# Designing a minibinder against a PilT protein-like protein

The surface this binder covers consists mainly of two helices and neighbouring loops on a PilT protein-like protein from Pseudomonadota. It mixes hydrophobic side chains, charged groups and exposed backbone. All structures and binding effects described here are predicted by computation, and none is measured in a laboratory.

Target sequence: MIVLDTNLLLRYLLNDDVGQARRVARLLETSSQITVTPTIVLELVWVLECSDCSRAEIAVALRHVLGLPNMRLPNEAALYRAVQWFERGLDFADALHLGLSPATATLMSFDKDFASKAKRAEAFPMVALCPAR

Starting binder, 67 residues: RRRILALYPDNEERVVRIQLGYARFVARAIRAGVATEDDYEYLRLYGALNGLEDLSDEEIVAEVLAQ

At the start, the binder's first helix lies across the target's Val60, Arg63, Leu66, Gly67 and Tyr80. Its opening loop reaches the target's Ser51 and Glu57, while Asp39, in its second helix, pairs with the target's Arg63. Each step mutates the binder and compares the result with the parent sequence, the best design so far.

## 1. Binder positions 25 and 36

Is putting isoleucine in place of both Phe25 and Thr36 beneficial, detrimental or neutral? It is predicted to be strongly detrimental, so the parent stays.

In the first helix, Phe25 rests against the target's Arg63, Leu66, Tyr80 and Val83. Ile25 trades Arg63 and Val83 for Glu76, and Ile36 only grazes Gln84, on which the loop's threonine sat. The binder also shifts. A branched side chain may fill this broad site less well than a flat ring.

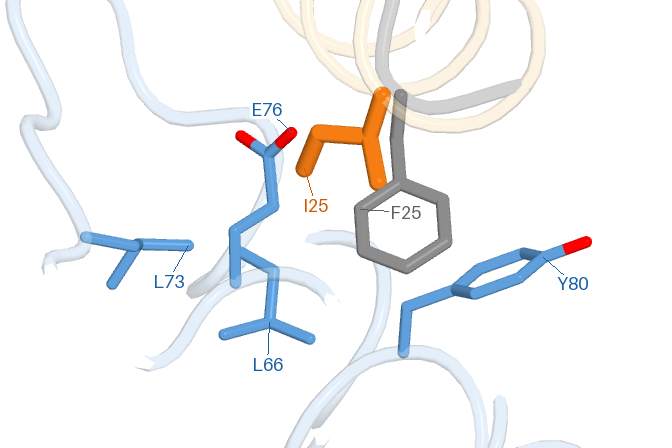
Isoleucine (orange) in place of Phe25 (gray, overlaid on the new pose), with the target's Leu66, Glu76 and Tyr80 in blue. These views use one predicted model apiece and draw its polar contacts as dashes; the description keeps to bonds found in a majority of the models.

## 2. Binder positions 28, 34 and 39

How would you describe the impact of valine in place of Arg28, leucine in place of Val34 and tyrosine in place of Asp39? Very negative, the prediction says, and none is kept.

No reliable binding arrangement emerges. In the parent, Arg28 hydrogen-bonds to the target's backbone at Leu66, Leu68 and Pro69, Val34 lies against Tyr80 and Arg81, and Asp39 bonds to Arg63 and Gln84. Removing two charged anchors at once is a plausible cause.

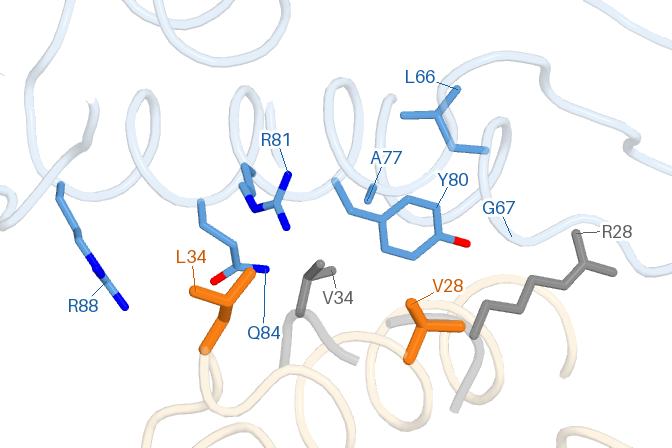
Valine in place of Arg28 and leucine in place of Val34, near the target's Leu66, Tyr80 and Gln84.

## 3. Binder positions 8 and 25

What is the effect of aspartate in place of Tyr8 and histidine in place of Phe25? Unfavourable: predicted binding suffers greatly, and the parent stands.

The variant cannot be placed with confidence. Tyr8 has no stable target contact to lose, so suspicion falls on histidine, whose smaller, polar ring probably suits the target's Leu66 and Val83 poorly.

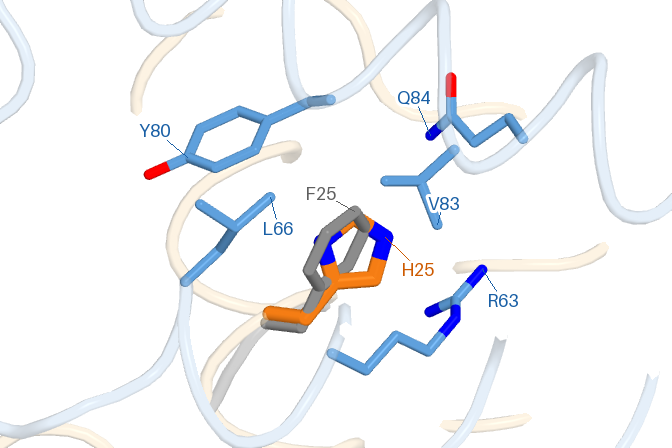
Histidine in place of Phe25, overlaid on the earlier pose by the target's Leu66, Tyr80 and Val83.

## 4. Binder positions 6 and 32

Does a variant with glutamine in place of Ala6 and isoleucine in place of Ala32 lose affinity? No, it is predicted to gain affinity, and it becomes the parent sequence.

Ala32 touches the target's Tyr80, whereas the larger Ile32 reaches Glu76 and Ala77. The binder's Arg28 gives up two backbone hydrogen bonds and forms a salt bridge with the target's Glu76. Gln6 makes no lasting contact where alanine brushed Leu13 and Leu14, so the gain may arise around position 32.

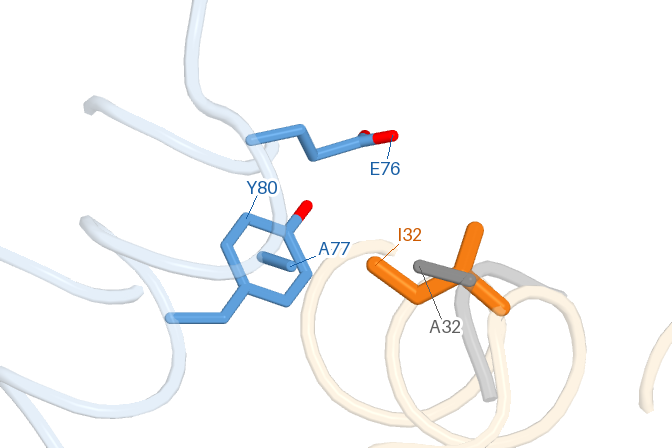
Isoleucine in place of Ala32, beside the target's Glu76, Ala77 and Tyr80.

## 5. Binder positions 4, 5 and 22

In what direction, if any, do proline in place of Ile4, valine in place of Leu5 and threonine in place of Tyr22 move binding? Downward, as modelled, so all are dropped.

Position 4 moves from the target's Leu14 and Cys53 to the stretch from Ser51 to Cys53. Val5 loses leucine's hold on Glu57 and Ala61, and Thr22 keeps Arg63 but loses Val60. The smaller side chains seem to leave hydrophobic surface uncovered.

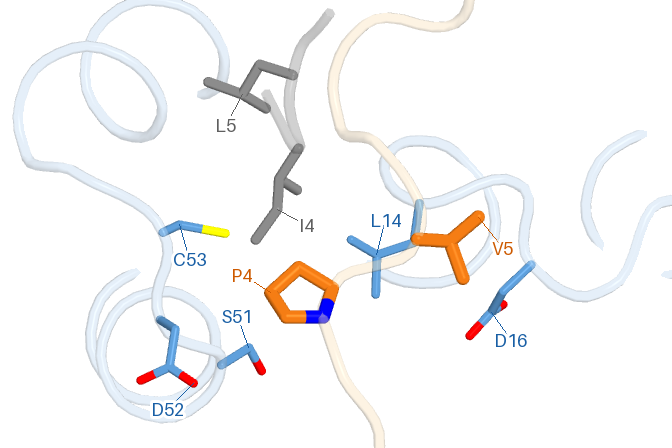
Proline in place of Ile4 and valine in place of Leu5, with the old binder overlaid, near the target's Leu14 and Cys53.

## 6. Binder positions 21 and 25

If the parent acquires serine in place of Gly21 and tryptophan in place of Phe25, which way does binding move? Sharply downward, by prediction, and neither is retained.

Ser21 adds a hydrogen bond to the target's His64, which glycine hardly touches. However, Trp25 misses Val83, and the binder's Asp39 loses its salt bridge with Arg63. The bulkier ring may disturb the fit around it.

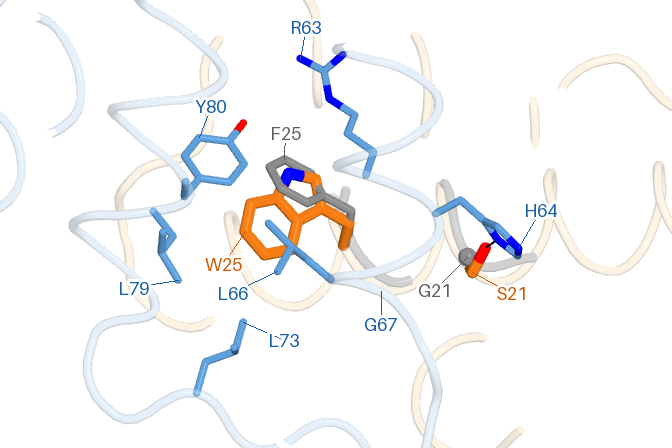
Tryptophan in place of Phe25 and serine in place of Gly21, near the target's Arg63, His64 and Tyr80.

## 7. Binder positions 18, 25 and 28

Would you call phenylalanine in place of Ile18, tryptophan in place of Phe25 and tyrosine in place of Arg28 beneficial, detrimental or neutral? Highly detrimental in the model, so the parent remains.

Phe18 adds the target's Val60 to His64, and Trp25 adds Gly67 and Gln84 to phenylalanine's contacts. Yet Tyr28 offers Glu76 a hydrogen bond without a countercharge, and the binder's Ile32 loses Glu76. Touching more of the target need not mean fitting it better.

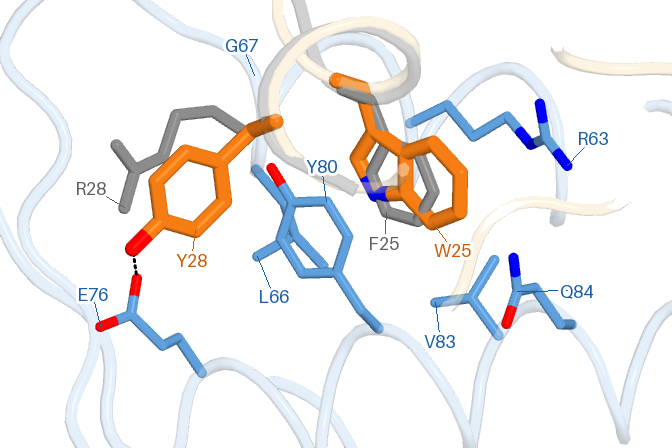
Tryptophan in place of Phe25 and tyrosine in place of Arg28, near the target's Glu76, Tyr80 and Val83.

## 8. Binder positions 5 and 25

What impact do asparagine in place of Leu5 and isoleucine in place of Phe25 have? A very negative one is expected, and both are discarded.

The model finds no dependable pose. Leu5's packing against the target's Glu57 and Ala61 may be hard for polar asparagine to replace, while position 25 again lacks its ring.

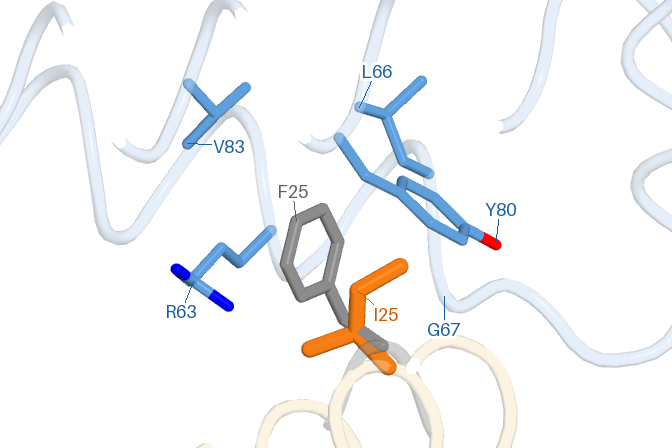
Isoleucine in place of Phe25, near the target's Arg63, Leu66 and Val83.

## 9. Binder positions 1, 5 and 25

How would you characterise lysine in place of Arg1, arginine in place of Leu5 and leucine in place of Phe25? Unfavourable: computed binding suffers badly, leaving the parent unchanged.

Again the pose is uncertain. Arg1 has no regular partner, but the other two residues both pack on the target. Hydrophobicity alone may be insufficient at position 25, although the new charge at position 5 clouds that reading.

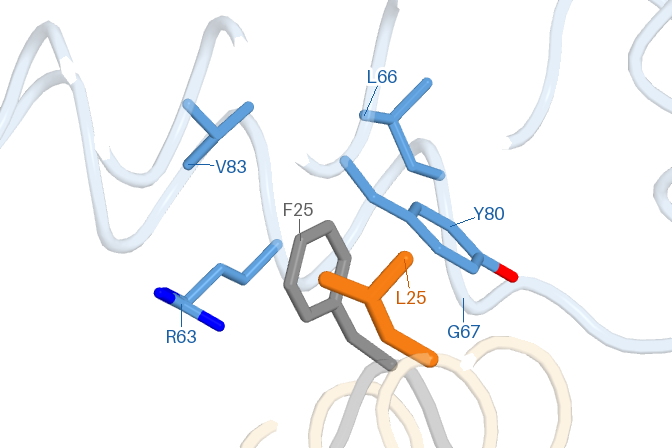
Leucine in place of Phe25, near the target's Leu66, Tyr80 and Val83.

## 10. Binder positions 14 and 24

Is affinity lost with tyrosine in place of Arg14 and lysine in place of Arg24? Yes, a large loss is predicted, so neither carries forward.

Tyr14 drops arginine's contact with the target's Asn15. Lys24 still touches Gly67 but loses both the hydrogen bond to its backbone and the packing on Pro69. Lysine keeps the charge, so arginine's reach and flat, hydrogen-bonding tip may be what matter.

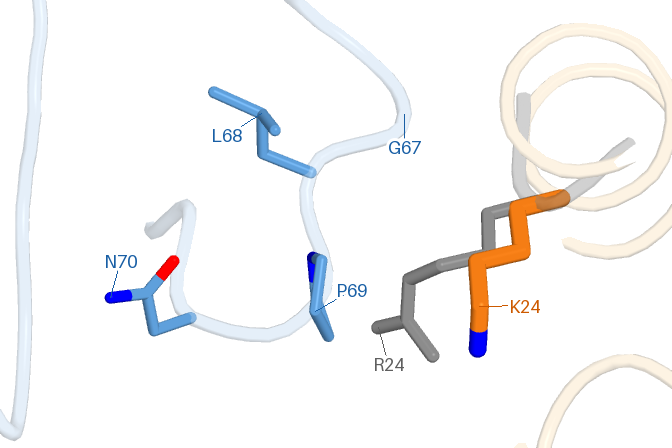
Lysine in place of Arg24, beside the target's Gly67 and Pro69.

## 11. Binder positions 24, 32 and 34

Where do glutamine in place of Arg24, alanine in place of Ile32 and aspartate in place of Val34 take binding? Far downward, according to the model, and the parent holds.

Gln24 touches the target's Gly67 and Pro69 without the backbone hydrogen bond, and Ala32 loses steady contact. Asp34 gains a salt bridge with Arg81 but surrenders valine's packing and its backbone bond to Gln84. One charge pair apparently cannot repay these losses.

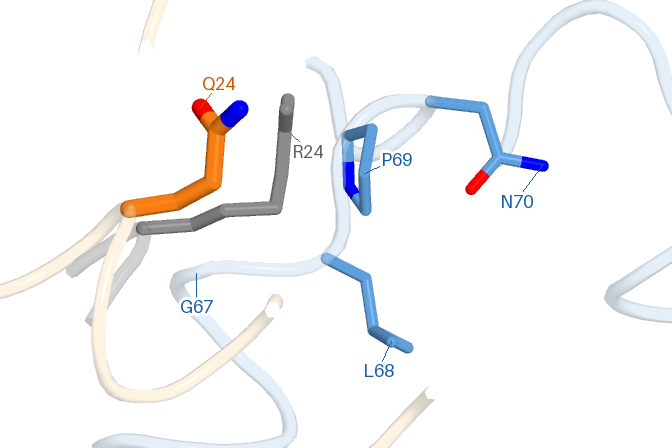
Glutamine in place of Arg24, beside the target's Gly67 and Pro69.

## 12. Binder positions 2, 17 and 28

Suppose the parent gains isoleucine in place of Arg2, asparagine in place of Arg17 and alanine in place of Arg28: which way does binding go? Downward, the prediction suggests, so it keeps its arginines.

Arg2 and Arg17 only skim the target, and Ile2 even adds packing on Leu14. Ala28 still touches Tyr80 but cannot pair with Glu76, which is the likeliest cost.

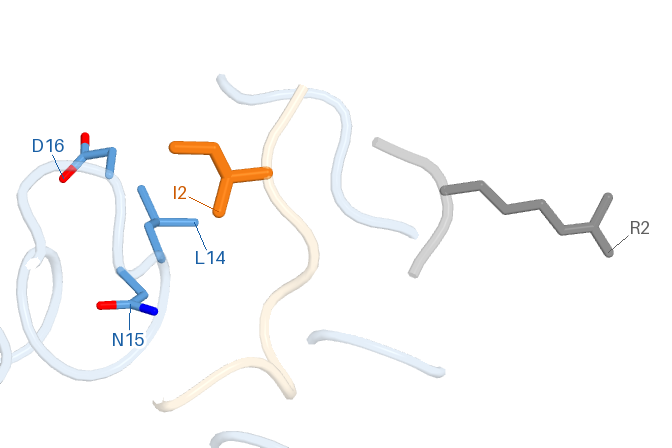
Isoleucine in place of Arg2, with the old binder overlaid, near the target's Leu14 and Asn15.

## 13. Binder positions 5 and 28

Is methionine in place of both Leu5 and Arg28 beneficial, detrimental or neutral? Detrimental, as computed, and the variant is set aside.

Met5 loses the target's Glu57 and Ala61. Met28 preserves packing on Tyr80 but has no charge for Glu76. Either loss could contribute, though the second echoes the previous step.

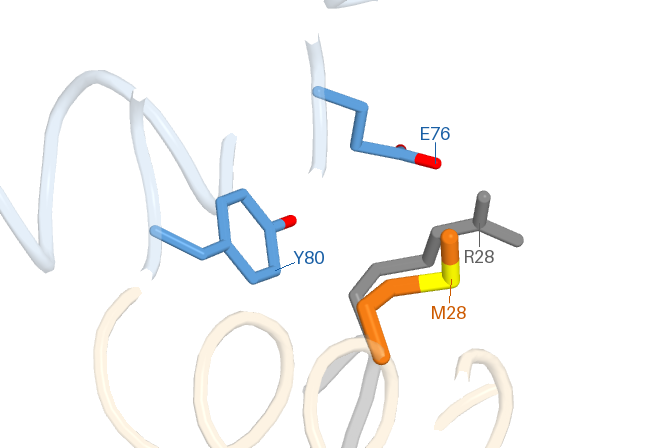
Methionine in place of Arg28, beside the target's Glu76 and Tyr80.

## 14. Binder positions 8, 25 and 35

How would you rate leucine in place of both Tyr8 and Ala35, with aspartate in place of Phe25? Strongly negative for predicted binding, so the parent continues.

No convincing complex forms. Tyr8 and Ala35 make little or no target contact. Aspartate, however, brings a charge to the site lined by the target's Leu66 and Val83, where shedding its water is probably costly.

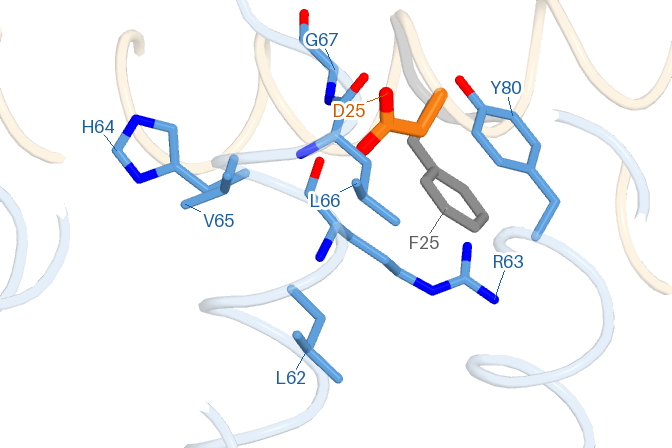
Aspartate in place of Phe25, overlaid on the earlier pose by the target's Arg63, Leu66 and Tyr80.

## 15. Binder positions 14, 21 and 45

What effect do glutamate in place of Arg14, tyrosine in place of Gly21 and lysine in place of Leu45 have? Favourable: predicted binding improves greatly, and this becomes the parent sequence.

Where glycine leaves room on the first helix, Tyr21 lays a ring against the target's His64, Leu68 and Pro69. Glu14 loses the contact with Asn15, and position 45 stays off the interface. The ring is the likely source of the gain, though the binder's opening loop also finds new contacts with Leu13, Leu14 and Ser51.

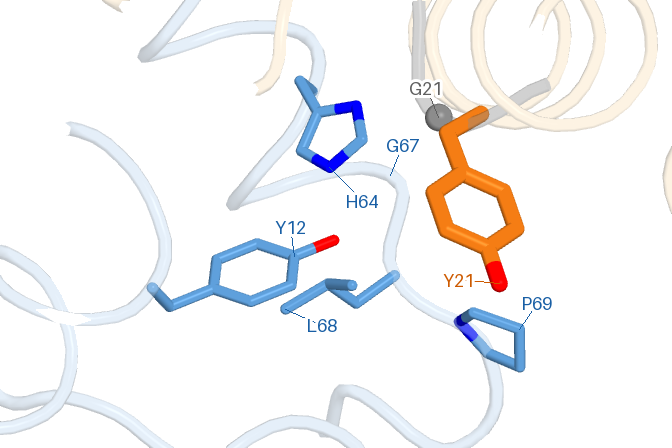
Tyrosine in place of Gly21, against the target's His64, Leu68 and Pro69.

## 16. Binder positions 5, 28 and 34

Does affinity fall with lysine in place of Leu5 and glutamate in place of both Arg28 and Val34? Yes, it is expected to fall steeply, and none is adopted.

The pose becomes unreliable. In this parent, Leu5 lies on the target's Asn15 and bonds to Leu13 through its backbone. Glu28 would face the like-charged Glu76, while Glu34 puts charge where valine packs on Tyr80, so several causes are plausible.

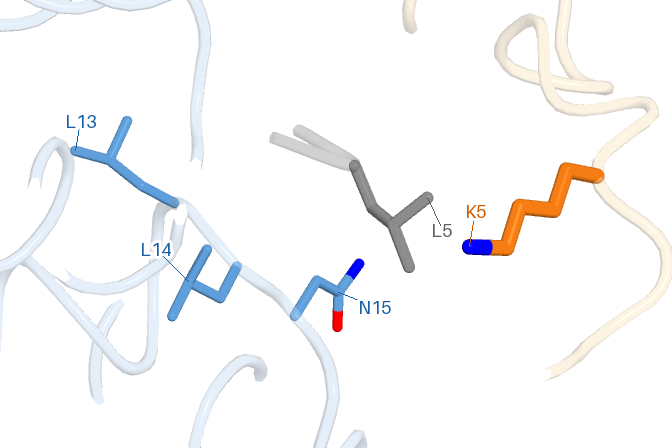
Lysine in place of Leu5, overlaid on the earlier pose by the target's Leu13, Leu14 and Asn15.

## 17. Binder positions 6 and 34

In which direction does phenylalanine in place of both Gln6 and Val34 move binding? A long way down, by prediction, so the parent is kept.

Gln6 now hydrogen-bonds to the target's backbone at Tyr12 and Leu13. Phe6 touches Leu13 and His64 but makes neither bond. Phe34 keeps the backbone bond to Gln84 yet trades Tyr80 for Ala77. Both rings may be too bulky for these loop positions.

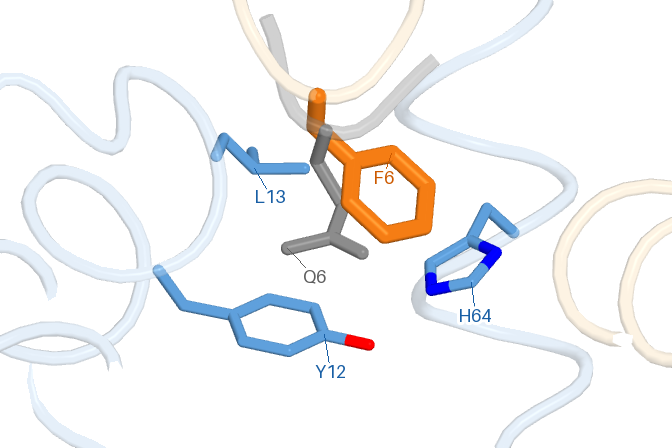
Phenylalanine in place of Gln6, near the target's Tyr12, Leu13 and His64.

## 18. Binder positions 3, 5 and 26

If the parent takes methionine in place of Arg3, isoleucine in place of Leu5 and arginine in place of Val26, where does binding go? Steeply downward, the model indicates, and all are left behind.

No trustworthy pose is found. Methionine cannot reproduce Arg3's salt bridge with the target's Glu57, and Arg26 may repel the target's Arg63, which valine grazes. Isoleucine's share is unclear.

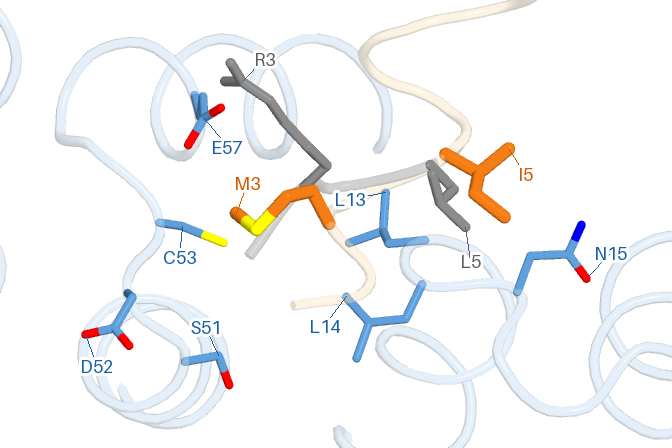
Isoleucine in place of Leu5 and methionine in place of Arg3, near the target's Leu13, Asn15 and Glu57.

## 19. Binder positions 5, 18 and 29

Are proline in place of Leu5, valine in place of Ile18 and serine in place of Ala29 beneficial, detrimental or neutral? Beneficial, as predicted, and all three carry forward.

Pro5 packs on the target's Leu14, giving up leucine's contacts with Leu13 and Asn15, while the backbone of the binder's Ile4 gains a hydrogen bond to Glu57. Val18 sits more closely on His64, and Ser29 stays on Tyr80. Proline may stiffen the loop in a useful shape, but the contacts do not single out a cause.

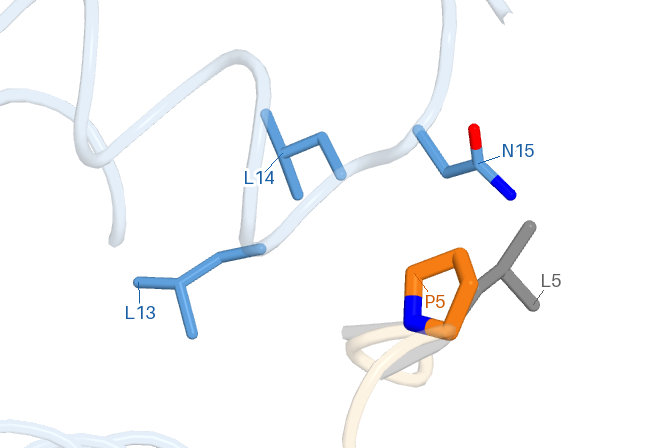
Proline in place of Leu5, beside the target's Leu13, Leu14 and Asn15.

## What this target wants from a binder

The best design combines steps 4, 15 and 19. It is predicted to bind far better than the start, with a confidently modelled interface.

Final binder: RRRIPQLYPDNEEEVVRVQLYYARFVARSIRIGVATEDDYEYLRKYGALNGLEDLSDEEIVAEVLAQ

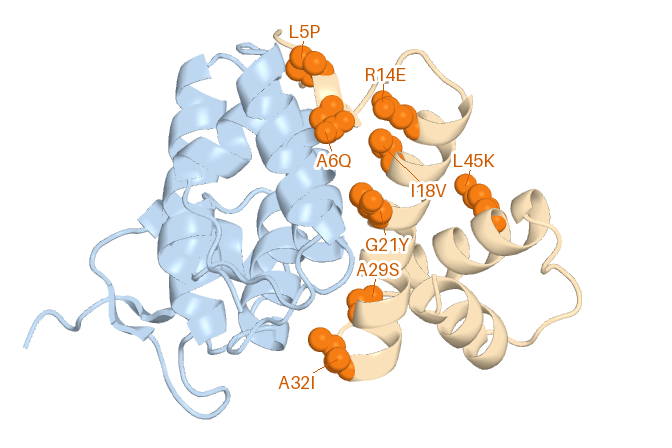
The final complex, with the target pale blue, the binder pale orange and the side chains changed from the start as orange spheres.

Because mutations come in groups, their individual roles remain inferences. On the binder's first helix, the predictions favour phenylalanine at 25, against the target's Leu66, Tyr80 and Val83; every variant replacing it fares far worse. They also favour tyrosine at 21 to cover the target's His64, Leu68 and Pro69, and arginines at 24 and 28 for the Gly67 backbone and Glu76. The binder's Tyr22 covers Val60, its Ile32 and Val34 supply moderately sized hydrophobic groups around Tyr80, and its Asp39 bonds to Arg63 and Gln84.

In the binder's opening loop, the favoured pattern is Ile4, Pro5 and Leu7 for packing, with Gln6 hydrogen-bonding to the target's backbone at Tyr12 and Leu13.

The predictions argue against removing the charge at binder position 28, swapping Arg24 for lysine or glutamine, and placing charge or extra bulk at 34. They favour adding a large side chain where there is room, as at 21, while preserving the packing and polar bonds around it.